User: The target is Immunity protein 10 from Streptomyces.

Target sequence: MSNAVNRPEWLVRVVAVQENVPDSCFIVGIAEDEYGEGRYLTLQSGLEEPGEQERRLGLDSYCVVNETGGVHYGGIESVALSADQISFRFTSEAVGALSLPDQEMTLDIAPGSDVQNLRDGLRRVLTYGNPDKFPAELHI

Starting minibinder: MKIGLPLSKKAMIKLVKFLIKNLKEDGESYAIFFNIKRIKNEKGEKVYILPPGDHYPVEEAIEKLEEELKELEK

Modelled complex:
Amino acid sequence: MSNAVNRPEWLVRVVAVQENVPDSCFIVGIAEDEYGEGRYLTLQSGLEEPGEQERRLGLDSYCVVNETGGVHYGGIESVALSADQISFRFTSEAVGALSLPDQEMTLDIAPGSDVQNLRDGLRRVLTYGNPDKFPAELHI
Amino acid sequence: MKIGLPLSKKAMIKLVKFLIKNLKEDGESYAIFFNIKRIKNEKGEKVYILPPGDHYPVEEAIEKLEEELKELEK
């Protein structure tokens, strides 16, 4: 029995997972619209361990960016992913930074989406950098 | 496989305006600069992606984003 929130906010219709070696970054994105004109969530990381300056500045983890222009390093307490649904729990700080309506977010995933690629991408991006910022619960 | 999260020009302009606004209102010392790239999707349409770039002092990041916004709005 899934313990997901009972009111999905939007439908994931786009899954994007990309490694960009020239820009030294890795990106995992989900969106309701194929042109990004609706809601979306991106998780970004470097390709190499954060350096001393990044650690000192607190820029030493995955970075969350959404359609409101919010930018927040870390801030995901848990993620659960199934074949047709993804659920997040965010810290209260991340809720503020990303202008989210709730700490918990549950989204249905459209049939035919590349869920395996999303799973692999999330495992990688969410465990980048500072372990103190990794989700405490990762059910992927 | 798609490269990053592809956005229309309209969506990218909206996002860049929000990024600039948020940086101006936030009191932080450093911000990530986003290197906006233009690509073609599978249908041959121009779309935009926002891979992260280097970190800059907030004032410099704002200036760079404002330059990108002017280019987008041409």

Reply: All structures and binding effects here are computed, and would need experiments to confirm them.

User: Round 1 is P6Q, at a binder loop proline that grazes target E34, Y35 and G36. Is it predicted to bind worse?

Reply: Yes, worse, with no reliable pose. Proline may help hold this loop's shape in the starting design, so it stays.

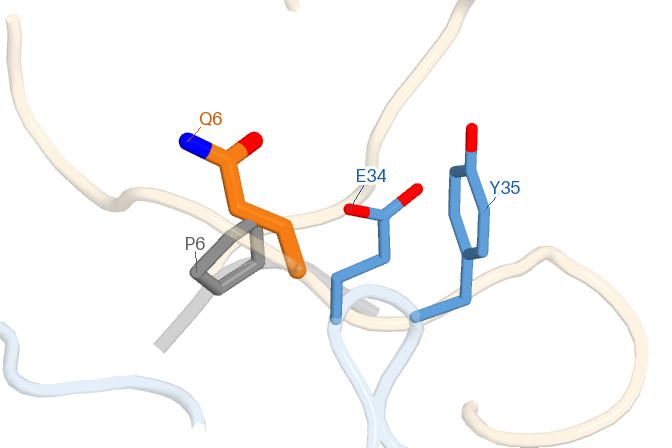
P6Q overlaid on the earlier pose near target E34 and Y35, with the old side chain gray, the new one orange and target residues blue. Here and below, any dashes link polar atoms that lie close in one sampled model; the discussion ignores those that don't recur across predictions.

User: Round 2 is L15R/I32S/F34Q. Binder L15 lightly touches target Y40, N66, E67 and G69, I32 grazes target Y73, and F34 rests on target V65 and V71. Does this reduce predicted affinity?

Reply: Yes, sharply, and the placement becomes uncertain. Replacing hydrophobic side chains with polar ones probably costs packing, though no single mutation can be blamed.

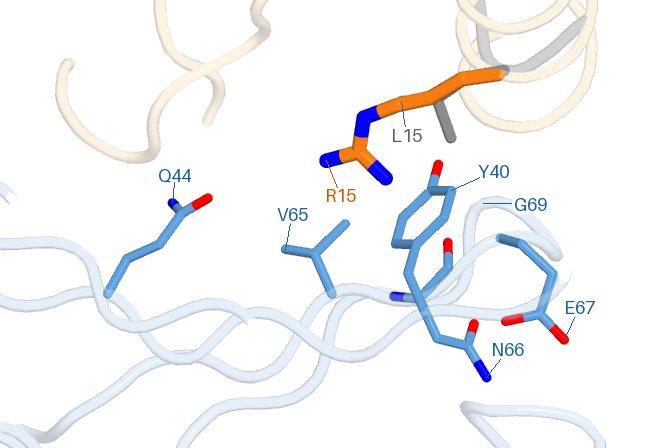
L15R overlaid on the earlier pose near target Y40, N66 and E67.

User: Round 3 is K37Y, replacing a strand lysine salt-bridged to target D23. Would the predictions prefer it?

Reply: No, they strongly prefer the baseline, and the variant has no dependable pose. Tyrosine is uncharged, so losing the pairing with that aspartate is the likely cause.

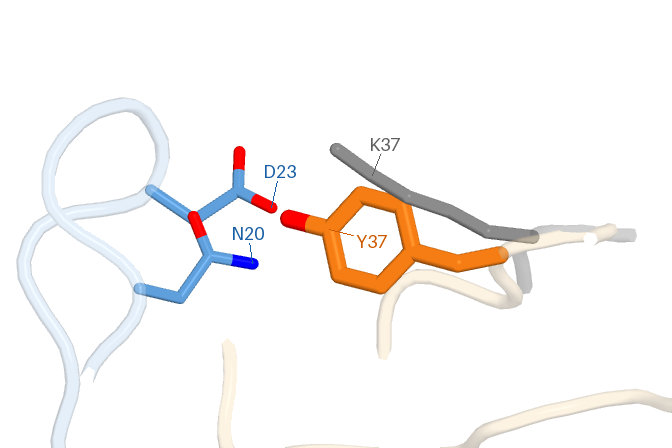
K37Y overlaid on the earlier pose beside target N20 and D23.

User: Round 4 is F18G, removing a helix ring that lies against target T68. True or false: predicted binding falls.

Reply: False, it improves, and F18G enters the baseline. Glycine only skims target T68 and G69. Perhaps the ring crowds this target loop, and removing it lets the helix settle.

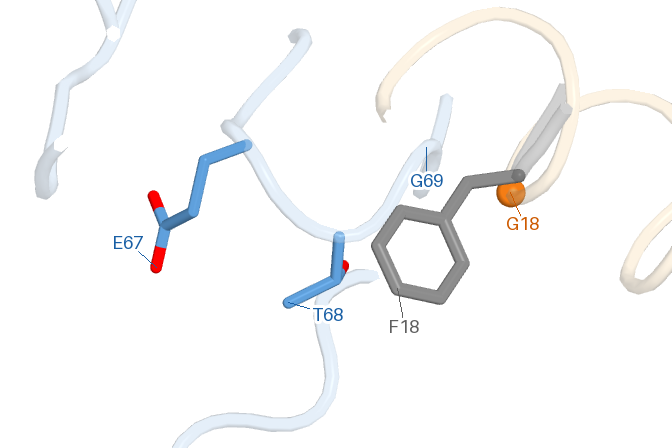
F18G beside target E67, T68 and G69.

User: Round 5 is L5I, at a loop leucine nestled against target A31, Y40 and T42. Does it do anything to predicted binding?

Reply: Not really, so leucine stays. Isoleucine keeps target A31 and T42 and trades Y40 for G29 and I30. Either greasy shape seems to fit.

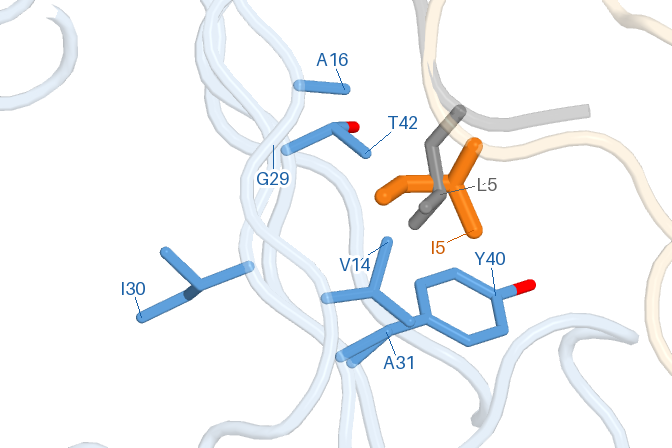
L5I among target G29, I30, A31, Y40 and T42.

User: Round 6 is P6I, again at the proline skimming target E34 to G36. Does it make a weaker binder in the model?

Reply: Not weaker, just equivalent, and it is not kept. Isoleucine leans on target Y35 and binder N41 hydrogen-bonds to it. But binder E45 stops packing there, and K43 loses its salt bridge to target E34, so the changes may cancel.

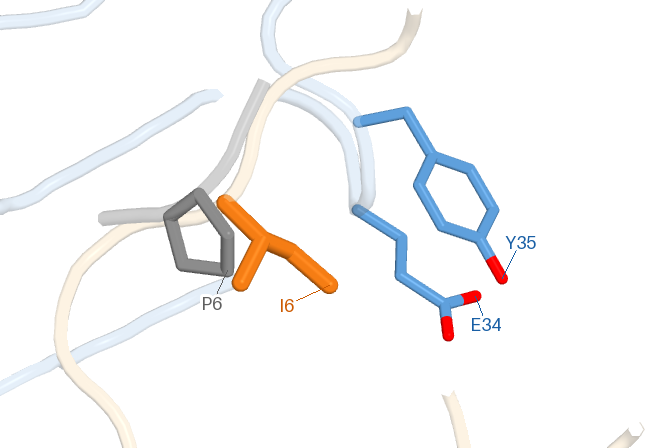
P6I next to target E34 and Y35.

User: Round 7 is S8F/F34L/K37A. Binder S8 hydrogen-bonds to target E37 and, backbone to backbone, Y35. F34 covers target V65 and V71, and K37 pairs with target D23. Is binding expected to be worse?

Reply: Yes, far worse, with no trustworthy pose. Losing K37's charge may suffice, as round 3 suggests, but the serine hydroxyl and the ring at 34 go too.

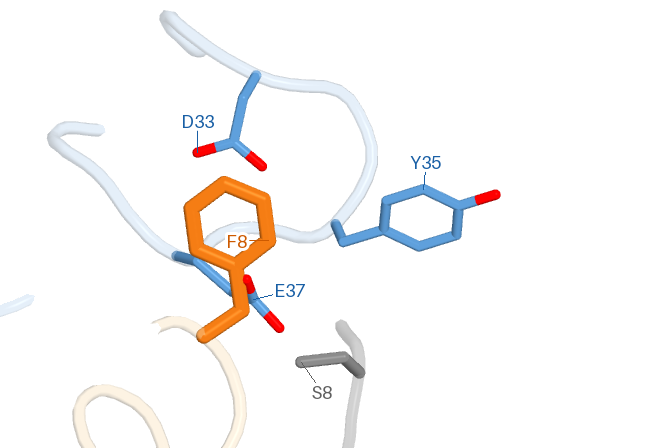
S8F overlaid on the earlier pose near target D33, Y35 and E37.

User: Round 8 is P51I, at a strand proline contacting target D23. Does it reduce computed affinity?

Reply: No, it raises it, and joins F18G in the baseline. Isoleucine keeps target D23 and reaches C25. The larger branched side chain probably covers more nonpolar surface on that target strand.

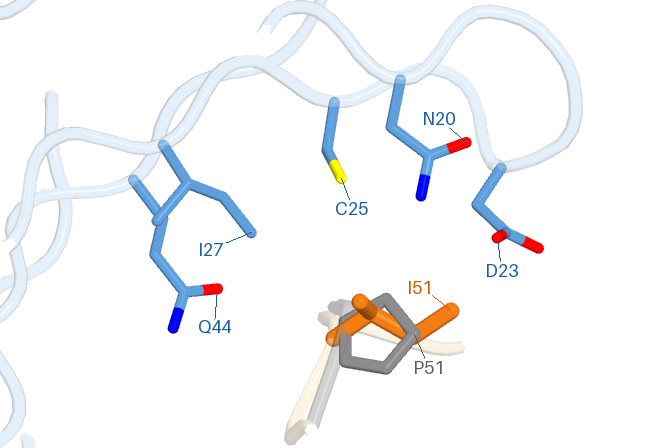
P51I near target D23, C25 and I27.

User: Round 9 is K2P/P6Q. Binder K2 brushes target V17 and Q18, and P6 brushes target E34 to G36. Would this be preferred over the baseline?

Reply: Yes, it is predicted to bind better, and both carry forward. The new residues touch only lightly, but binder L5 gains target G29 and I30, and H55 hydrogen-bonds to target Y73. P6Q hurts in round 1, so context seems to matter: the new proline may steady the loop, or the intervening mutations may help.

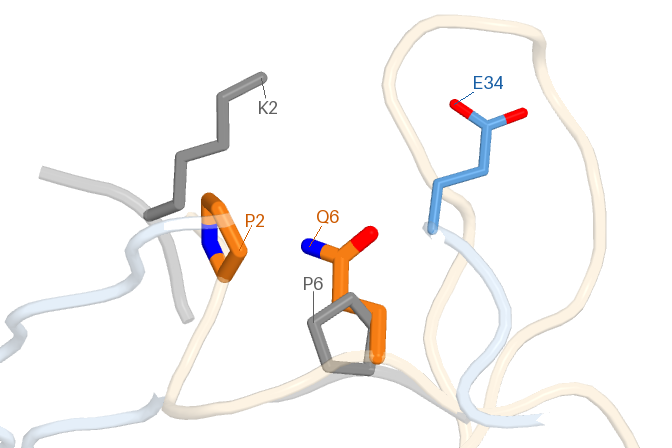
P6Q and K2P, with target E34.

User: Round 10 is D26S, at a helix residue with no lasting target contact. True or false: modelled binding drops.

Reply: False, it holds level, and D26 stays. Serine also makes no persistent contact, which probably explains the indifference.

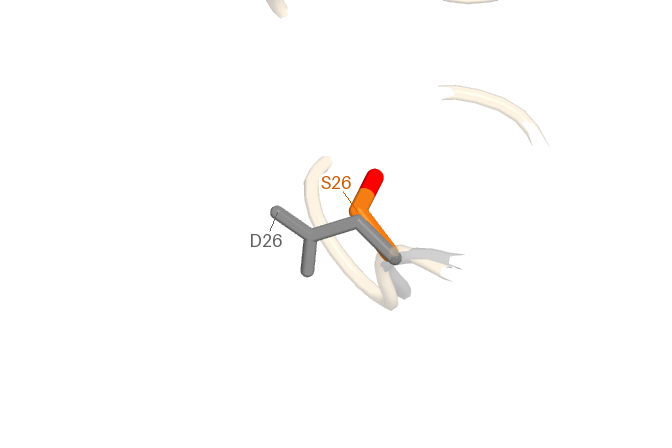
D26S, with no target residue near enough to draw.

User: Round 11 is L15K/K37E/K43R. Binder L15 packs against target Y40, while K37 and K43 form salt bridges with target D23 and E34, respectively. Does predicted binding change?

Reply: Yes, it weakens greatly. K15 reaches target G69 and the N66 backbone, and R43 keeps its bridge while bonding to target Y35. However, binder N22 loses its bond to the target T68 backbone, and E37 puts negative charge beside target D23. That repulsion is a likely contributor, though untested alone.

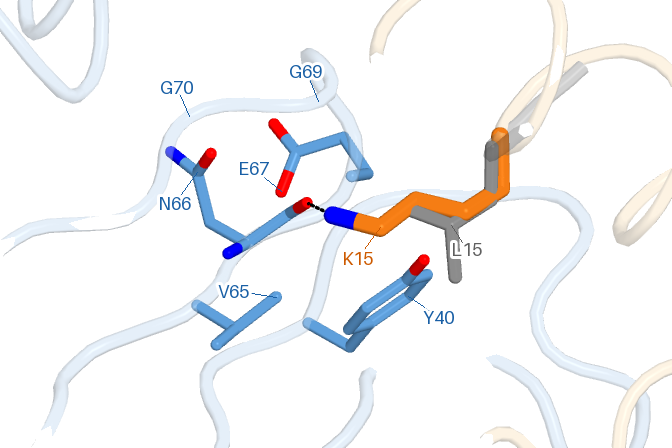
L15K near target Y40, N66 and G69.

User: Round 12 is I3V, shortening a loop residue resting on target Q18. Is this a weaker binder by prediction?

Reply: No, an equivalent one, and isoleucine remains. Valine merely brushes target Q18 and N20, suggesting the extra carbon contributes little.

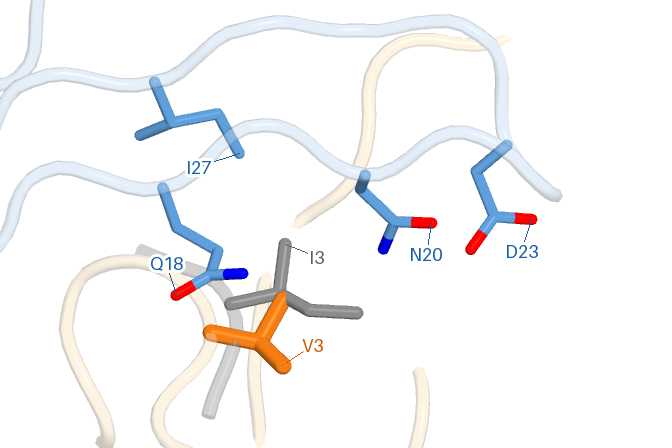
I3V near target Q18 and N20.

User: Round 13 is I3L/Q6D/V47Y. Binder I3 sits on target Q18, Q6 grazes target E34 to G36, and V47 lies against target Y35. Is it predicted to bind worse?

Reply: Yes, much worse. L3 and D6 make only glancing contact, and Y47 has no stable partner. Binder K43 and E45 lose their bonds to target E34 and Y35, and L5 leaves target I30. An acid near target E34 or excess bulk at 47 could be responsible.

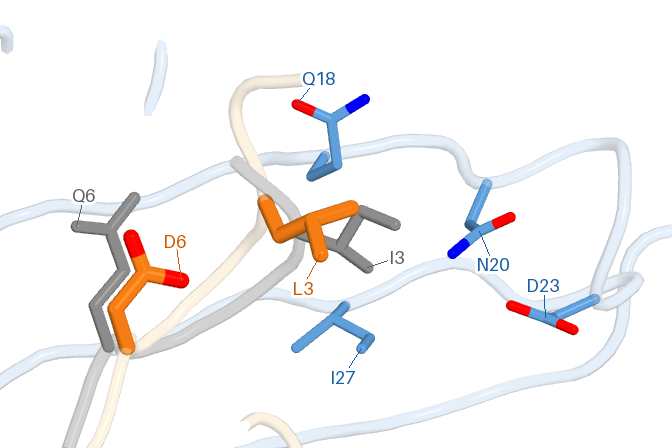
I3L and Q6D, with target Q18, N20, D23 and I27.

User: Round 14 is M1Q/L5I/I49S. Binder M1 and I49 have no regular target contact, while L5 touches target G29, I30, A31, Y40 and T42. Does expected affinity fall?

Reply: No, it rises, and all three enter the baseline. Q1 and S49 stay clear of the target, I5 gives up target T42, and binder I3 and I51 both reach target I27. That added hydrophobic packing may explain the gain. L5I alone is neutral in round 5, and the credit cannot be assigned.

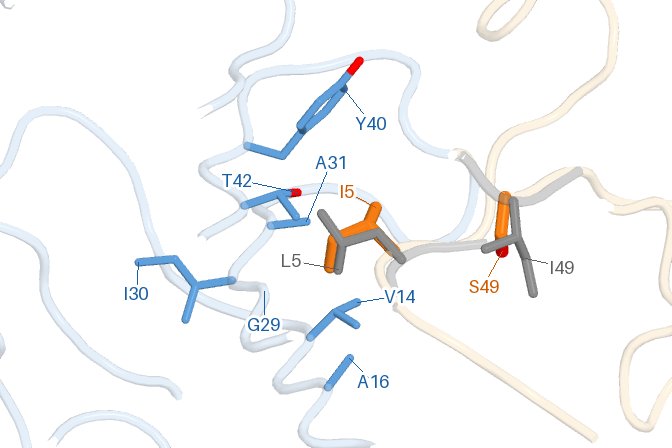
L5I and I49S, with target G29, I30, A31 and Y40.

User: Round 15 is I5V, trimming the residue on target G29, I30, A31 and Y40. Would the predictions favor it?

Reply: No, neither binds better in the model, so I5 stays. Valine swaps target I30 for T42. The patch appears to accept several aliphatic shapes.

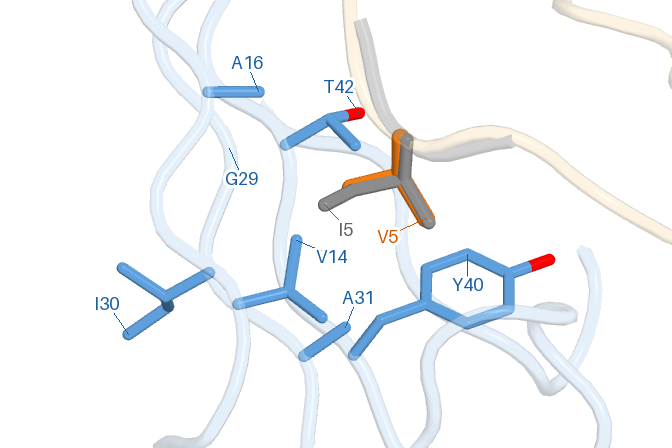
I5V among target G29, A31, Y40 and T42.

User: Round 16 retries I3V, now that binder I3 contacts target Q18, N20 and I27. True or false: predicted binding suffers.

Reply: False, it is about the same, and I3 is retained. Valine loses target Q18 but keeps N20 and I27, which apparently suffices.

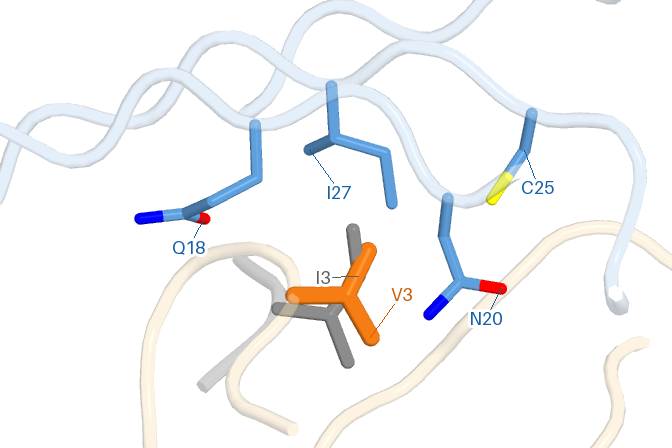
I3V beside target Q18, N20 and I27.

User: Round 17 is F34Y/N41M/I51L. Binder F34 sits on target V65 and V71, N41 skims target Y35, and I51 spans target D23, C25 and I27. Any effect on computed binding?

Reply: Yes, it weakens, and the binder docks differently. Y34 hydrogen-bonds to target Q53 and E54 and leans on L59, M41 has no consistent contact, and L51 keeps only target D23. The new bonds seem not to repay the lost hydrophobic packing.

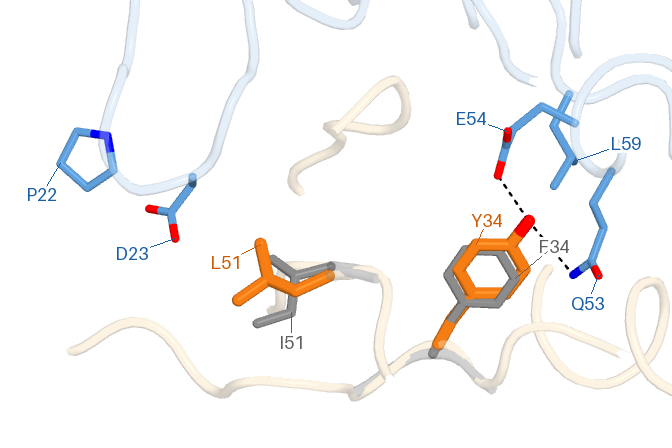
F34Y and I51L, with the old binder overlaid on the new pose near target D23, Q53, E54 and L59.

User: Round 18 is I32Q, at a strand residue grazing target V71 and Y73. Does it make a weaker predicted binder?

Reply: No, a comparable one, and it is not adopted. Glutamine packs against target Y73 and hydrogen-bonds to it, while binder H55 loses its own bond there, probably an even exchange.

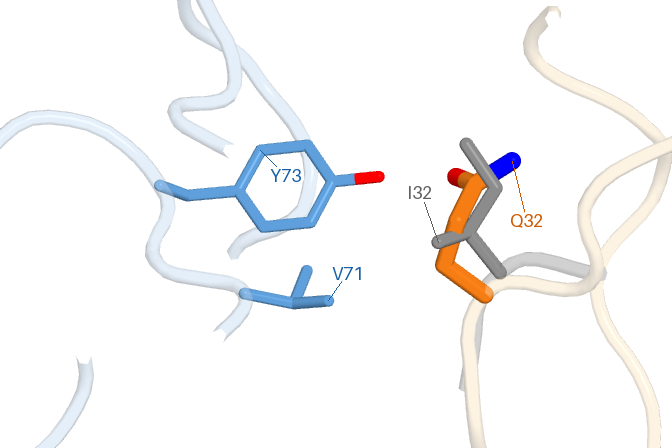
I32Q beside target V71 and Y73.

User: Round 19 is E45F, replacing a glutamate that lies against target Y35 and hydrogen-bonds to it. Is binding expected to be worse?

Reply: Yes, far worse, so E45 stays. Phenylalanine still touches target Y35 but cannot hydrogen-bond. The pose shifts, pulling binder I3 off target Q18 and I27, and L15 off target Y40. The glutamate probably helps hold the binder in position.

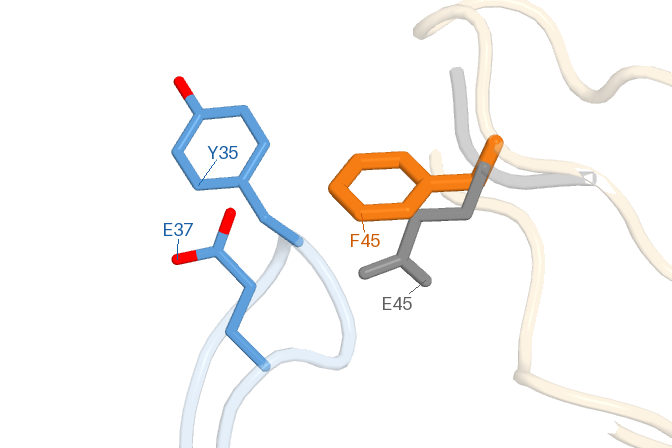
E45F, with the old binder overlaid on the new pose near target Y35 and E37.

User: Which design is best overall?

Reply: The round 14 baseline, carrying M1Q/K2P/L5I/P6Q/F18G/I49S/P51I. It has a confidently modelled interface and is predicted to bind far better than the start.

Final sequence: QPIGIQLSKKAMIKLVKGLIKNLKEDGESYAIFFNIKRIKNEKGEKVYSLIPGDHYPVEEAIEKLEEELKELEK

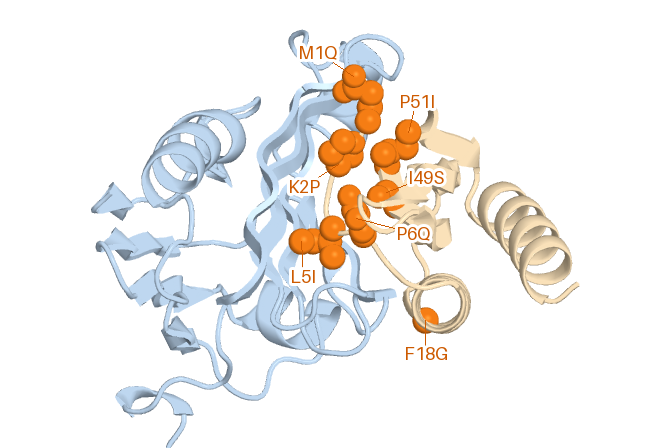
The final complex, with the target pale blue, the binder pale orange and side chains changed from the start as orange spheres.

User: What does this target want from a binder?

Reply: The predictions favor hydrophobic packing held in place by polar contacts. The clearest preferences are a positive residue at binder 37 facing target D23, and a glutamate at 45 bonding to target Y35. Around that target loop, the best design also pairs K43 with E34, S8 with Y35 and E37, and the Q6 backbone with G36. Binder N22 bonds to the backbone of target T68 and G69.

For packing, they favor isoleucine at 51 on target C25 and I27, isoleucine or valine at 3, and an aliphatic residue at 5 by target A31. Binder L15 on target Y40, F34 on target V65 and V71, and V47 on target Y35 look worth keeping, though they change only alongside other mutations. At 18, by target T68, glycine is favored over phenylalanine.

The predictions argue against removing or reversing the charge at 37, putting phenylalanine at 45, or trading hydrophobic contacts for new hydrogen bonds.